A minibinder against Streptomyces RepL

The binder covers a largely hydrophobic surface of the replication/maintenance protein RepL from an unclassified Streptomyces, where an exposed strand edge runs beside a helical face. All structures and binding outcomes here were computed, not measured.

Target sequence: MLVITDAAMNGEDTGPIHVVISLDFLRHLPDYKIGSLAKDAFWKIVGALAETDENGRYPHMNENGEVAIKQDELAAALGVSRRSINTAVGQLMERSFIWKSGRGRYQIHPYILFFGTSTAQARAIGYAEAKRKDGHLPPIPRPGAVIAHQIGEDGVTDIIA

Starting binder, 63 residues: QRVKLDDYAEVSIEDGSLVVRVDGKKYAEVKGVKVNNLSELIKYAVSIAPSDAKRLIIPFKKN

This is the structural model for those sequences.
């Protein structure tokens, strides 16, 4: 029943809300050579998507699944300096795990994790592809070359939108 | 290119239990699970999902 497809919609989101997650990515996340703070920041950004306010709304998520969270907020939540968060977020962005979609807004790579409807996911992918010169989402790199070259094949990383 | 969805595991909270389903059938059930946020839920679900599942789906209420 739960199928993630490109949907032809007249601009209205009518399907159920869910989180779709790449298990391949998450199972290999510990193998990436990024700092522990970068991993903590990633999980904090993910956690923000489903946080609700007192009215049951999602104040950190918009209709495109982007996360509204400032680096000052991340720094406070993790008990570190803003400079440390900037470095950590940079490590995530270098690898296209997330990207900046506006001031204080990040998109988690939709092939890694998306919170919303299937229509919203397709729209977020299309929007991100339209902003890129080659018309494609960036590939998600494998964990460090030694581990990636020893275990996987390049074809394994074709991420389904 | 058409999106082709491979093996899923669906995760939900049912009567205080975390339930993992594959093809509509219970694969695992863990009683008394307490998670405080989405990230904790995902980390837990990854640890108990079938090793051959490629995607995890967690349904949410729209409100």
């Amino acid at each position: 029943m739960l199928v993630i497809t490109d949907a032809a919609m007249n601009g209205e989101d009518t399907g159920p809300i869910h989180v779709v997650i790449s298990l391949d990515f998450l199972r290999h996340l510990p193998d990436y050579k990024i700092g522990s703070l970068a991993k903590d920041a990633f999980w904090k950004i993910v956690g923000a998507l489903a946080e609700t306010d007192e009215n049951g709304r999602y104040p950190h998520m918009n209709e495109n699944g982007e996360v509204a969270i400032k680096q000052d907020e991340l720094a406070a939540a993790l008990g570190v300096s803003r400079r440390s968060i900037n470095t950590a977020v940079g490590q995530l962005m270098e690898r296209s795990f997330i990207w900046k979609s506006g001031r204080g807004r990040y998109q988690i790579h939709p092939y890694i994790l998306f919170f919303g409807t299937s229509t919203a996911q397709a729209r977020a992918i299309g929007y991100a592809e339209a902003k890129r010169k080659d018309g494609h989402l960036p590939p998600i790199p494998r964990p460090g070359a030694v581990i990636a070259h020893q275990i996987g094949e390049d074809g394994v990383t074709d991420i389904i939108a | 290119q058409r999106v082709k969805l491979d093996d899923y595991a669906e995760v939900s909270i049912e009567d205080g239990s975390l339930v993992v389903r594959v093809d509509g059938k219970k694969y695992a059930e863990v009683k008394g699970v307490k998670v405080n946020n989405l990230s904790e839920l995902i980390k837990y679900a990854v640890s108990i999902a079938p090793s051959d599942a490629k995607r995890l789906i967690i349904p949410f209420k729209k409100n």

In the starting model, the binder's fourth strand paired with the target through backbone hydrogen bonds from L56 and I58 to target I21 and V19. Its first helix laid L38, I42 and V46 across a patch including target V19, I21, L23, W43 and A50, and the following loop offered its backbone to target R27. Each trial was made on the current lead, initially this design, and compared with it.

Trial 1 checked Y8→R in silico, and it looked like a downgrade. Neither side chain, on the binder's first strand, held a steady target contact. Binder F60 and N63 gained contacts, so the interface did not explain the decline.

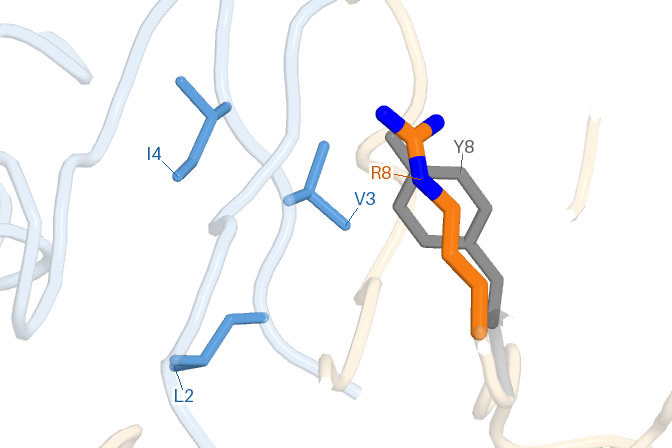
Y8→R near target L2, V3 and I4, with the old side chain gray, the new one orange and target residues blue. These views use one predicted model apiece and draw its polar contacts as dashes; the discussion ignores those that don't recur across predictions.

Trial 2 combined K4→I and E10→A, probably giving a worse binder. These loop and strand positions had no steady hold on the target before or after. Removing two charges may have affected the binder itself, but the contacts offered no explanation.

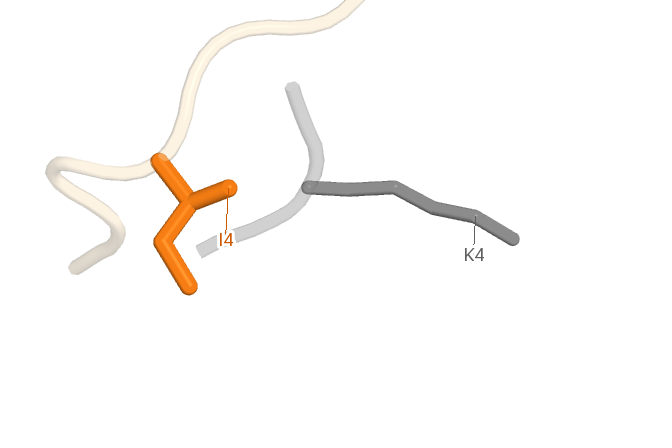
K4→I, with the old binder laid onto the new pose and no target residue close enough to draw.

In trial 3, L56→Y with K62→E brought a large decrease in predicted binding. The complex could no longer be modelled reliably. Binder L56 had nestled against target I21 and L23, whereas K62 had no steady partner. A bulky tyrosine may have disrupted the strand pairing, though the charge reversal could also have mattered.

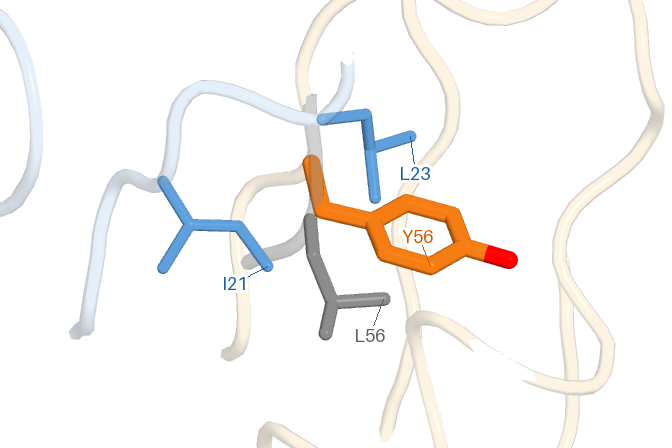
L56→Y beside target I21 and L23.

Trial 4 paired Y8→V with I58→K, and predicted binding weakened sharply. No dependable docking remained. Binder I58 had bonded to the backbone of target V19 and rested against I21, a greasy setting ill suited to lysine. That is the likelier cause, although the change at position 8 was not separated from it.

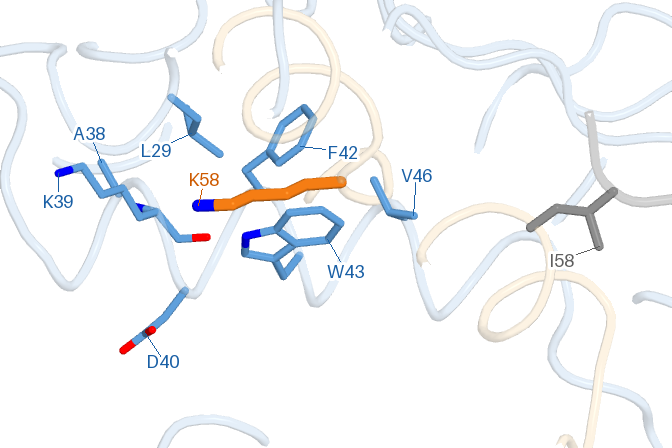
I58→K laid onto the earlier pose, with target residues including F42, W43 and V46.

With L38→V and V46→L in trial 5, the modelled association was much weaker than the current lead's. Shortened residue 38 lost target V19 while touching V46, G47 and A50. Lengthened binder residue 46 kept target L26 but lost L23, and binder A49 lost its hydrogen bond to R27. Both ends of the helix seemed to fit less well.

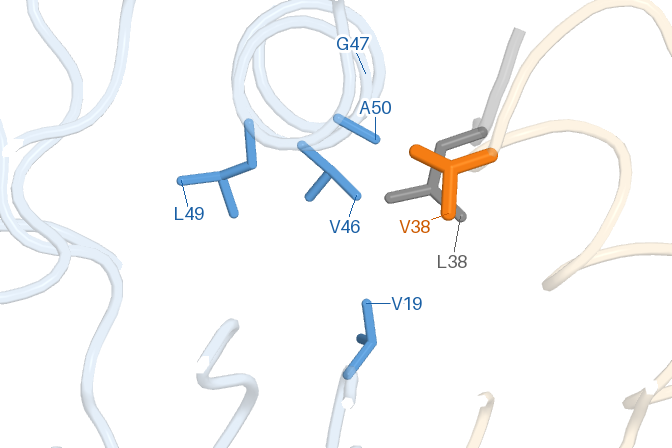
L38→V among target V19, V46, G47, L49 and A50.

In the trial 6 model, L38→R appeared to leave the binder far worse at binding. It had no trustworthy placement on the target. Leucine had sat among target V19, V46 and A50, where a long, charged side chain would presumably be costly to bury.

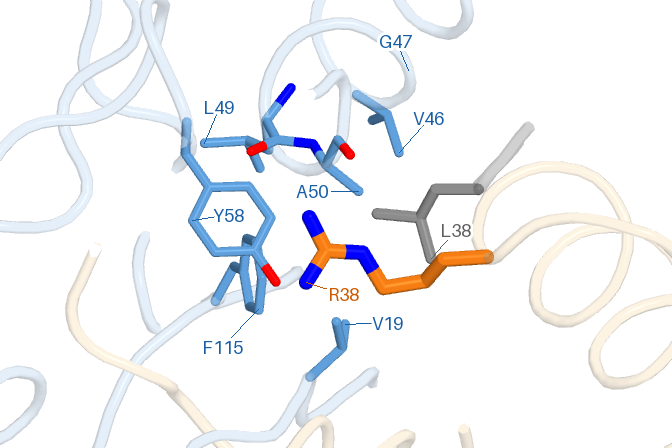
L38→R laid onto the earlier pose, near target V19, V46, A50 and F115.

Trial 7 put I42→S through the calculation, and it looked like a severe downgrade. The binder's position again became uncertain. Isoleucine had reached from the helix to both target I21 and W43, and a small, polar serine probably left the middle of this patch unfilled.

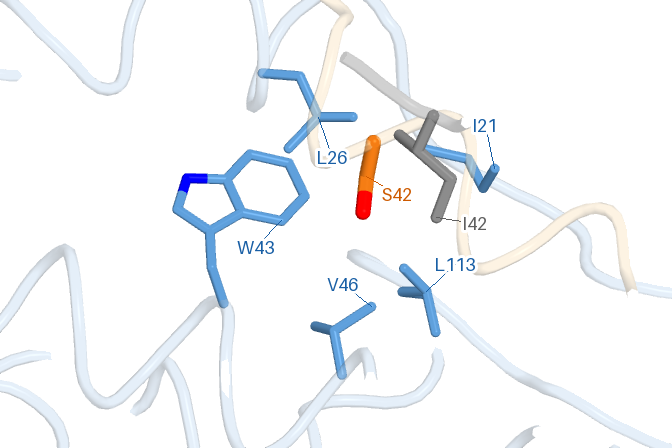
I42→S laid onto the earlier pose, near target I21, W43 and L113.

Trial 8 introduced P59→Y, probably making a better binder. Proline, on the pairing strand, had only grazed target I17 and H18, whereas tyrosine lay against H18. Binder L38 exchanged target V19 for L49 and F115, and I42 gained L113. The aromatic ring may have helped, as may replacing proline with a residue better suited to a strand. This became the current lead.

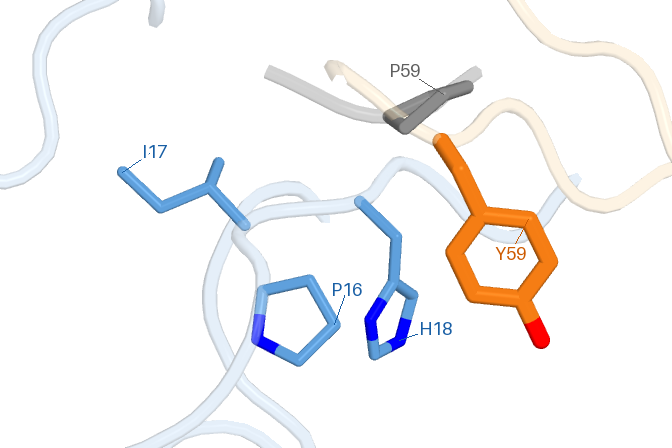
P59→Y beside target P16, I17 and H18.

For V46→Y in trial 9, predicted binding decreased. The tyrosine kept target L23 and L26 and reached R27, but binder A49 lost both its contact with L23 and its hydrogen bond to R27. The leucine variant had lost that bond too, suggesting that extra bulk here displaces the adjacent loop.

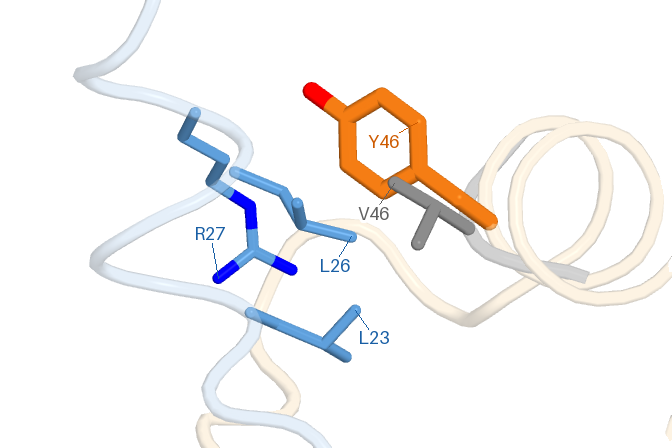
V46→Y against target L23, L26 and R27.

Trial 10 joined L38→V to V46→Y, and the prediction was for weakened binding. Valine 38 touched target V46 and A50 but gave up L49 and F115. Tyrosine again reached R27, while binder S39, I42 and A49 each lost a packing contact. Since V46→Y had been unfavorable alone, the valine's share was unclear.

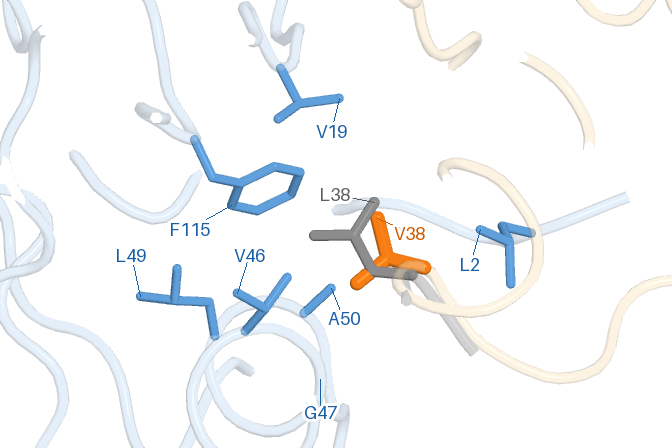
L38→V near target V46, L49, A50 and F115.

With K43→R and I58→L in trial 11, the computed interaction was weaker than the current lead's. Arginine still lay on target W43, and leucine preserved the contacts with V19 and I21, including the backbone bond. Binder F60, however, lost target I17. Altered branching at 58 might have nudged the strand's end, but neither change was isolated.

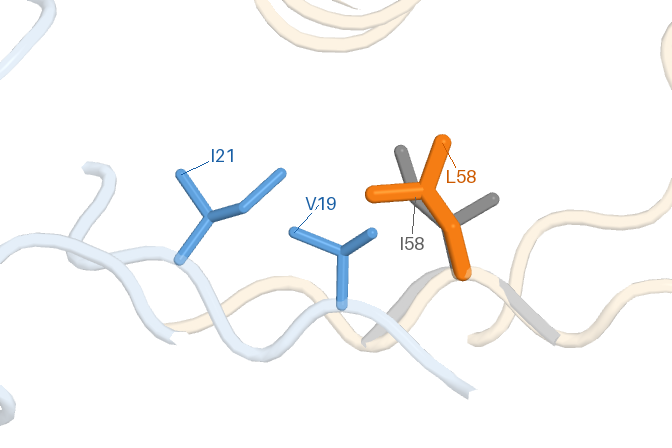
I58→L against target V19 and I21.

In the trial 12 model, R2→H with K43→L left binding about the same. Neither residue at position 2 engaged the target steadily. Leucine 43 rested on target W43 as lysine had, suggesting that this contact relies on hydrocarbon more than charge. The changes were not kept.

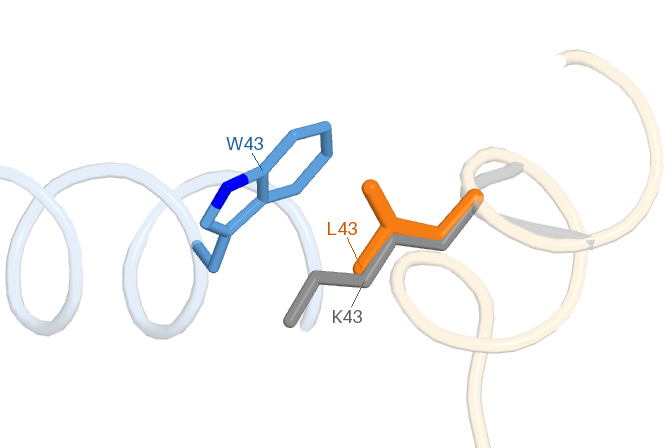
K43→L against target W43.

Trial 13 tested R55→F computationally, and it looked like a wash. Arginine, on the pairing strand, had brushed target V20, I21, L23 and Y111, while phenylalanine settled on S22. Losses elsewhere may have offset this: binder V35 and L41 let go of target L2, and L38 of L49. The current lead stood.

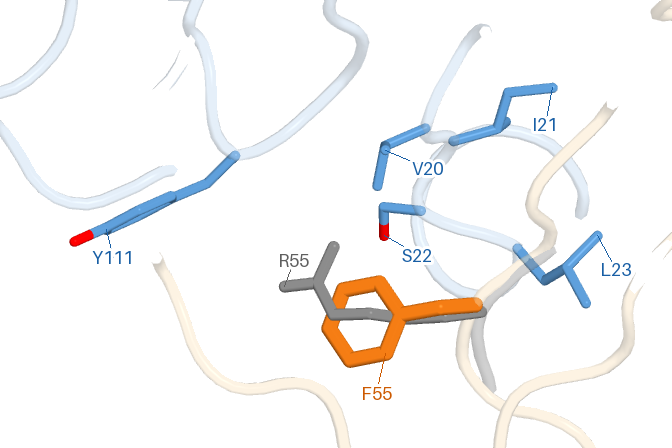
R55→F near target V20, I21, S22, L23 and Y111.

Trial 14 combined N37→S and I42→L, probably yielding a poorer binder. Loop position 37 only skimmed target L2 either way. Leucine 42 kept target I21, W43 and L113 and added V19, but binder I58 lost I21. With further gains at binder N36 and I57, the contacts did not readily explain the result.

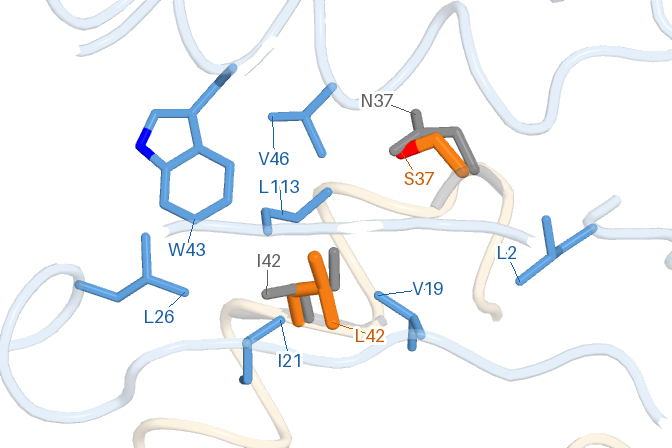
I42→L and N37→S, with target residues including L2, V19, I21, W43 and L113.

In trial 15, L5→F with R55→F increased predicted binding. Leucine 5, in the binder's N-terminal loop, had no steady partner, but phenylalanine reached target V20, Y111 and Q121. Binder R2 gained target S118 and V3 gained Q121 and A122, though I58 lost I21. F55 again lay on target S22. Because R55→F alone was neutral, the ring at 5 probably drove the gain by anchoring the loop, perhaps with help from F55. Both changes entered the current lead.

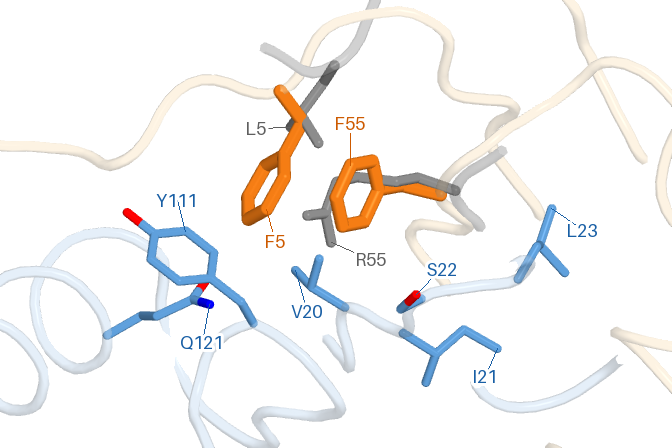
R55→F and L5→F, with target V20, S22, Y111 and Q121 among the residues drawn.

Trial 16 paired G24→K with L38→V, and predicted binding fell below the current lead's. Loop position 24 formed no steady target contact in either form. Valine 38 kept target A50 but lost V46 and F115. The binder shifted, with I58 regaining target I21 but V35 and L41 losing L2 and R2 losing S118. Valine may be too short here, although it was never tried alone.

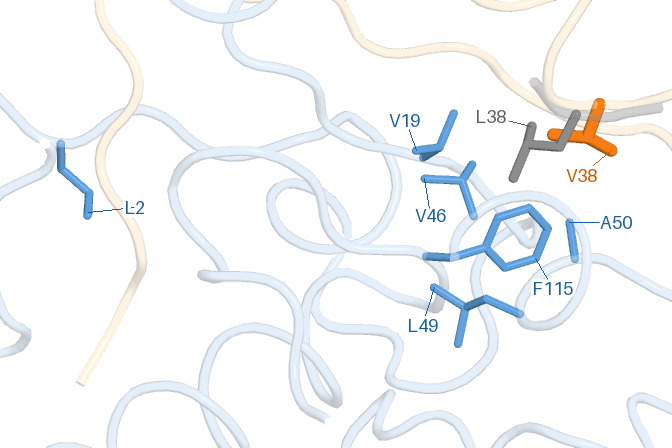
L38→V near target V46, A50 and F115.

The best design overall came from trial 15 and carried L5→F, R55→F and P59→Y. It was predicted to bind better than the start, with a confidently modelled interface.

Final binder: QRVKFDDYAEVSIEDGSLVVRVDGKKYAEVKGVKVNNLSELIKYAVSIAPSDAKFLIIYFKKN

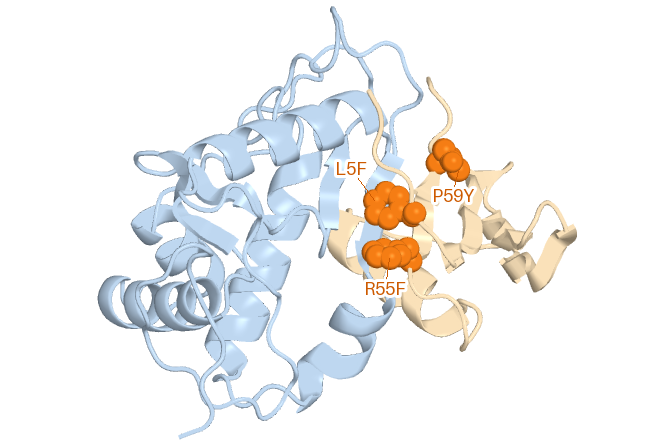
The whole final complex, with the target pale blue, the binder pale orange and side chains differing from the start as orange spheres.

For this target, the predictions favor a hydrophobic helix beside a paired strand. On the binder's helix, they favor leucine at 38 for target V46, A50 and F115, isoleucine at 42 for I21, W43 and L113, and a compact valine at 46 for L23 and L26, leaving the next loop free to bond with R27. Position 43 seems to accept lysine or leucine against W43. On the strand, they favor keeping L56 and I58, whose backbones pair with target I21 and V19. Aromatic rings appear useful at the margins, at 59 against target H18 and at 5 against V20, Y111 and Q121, with phenylalanine tolerated at 55. The clearest things to avoid are charge at 38, a small polar residue at 42 and bulk at 46. Paired changes also caution against shortening 38, enlarging 56 or putting a charge at 58.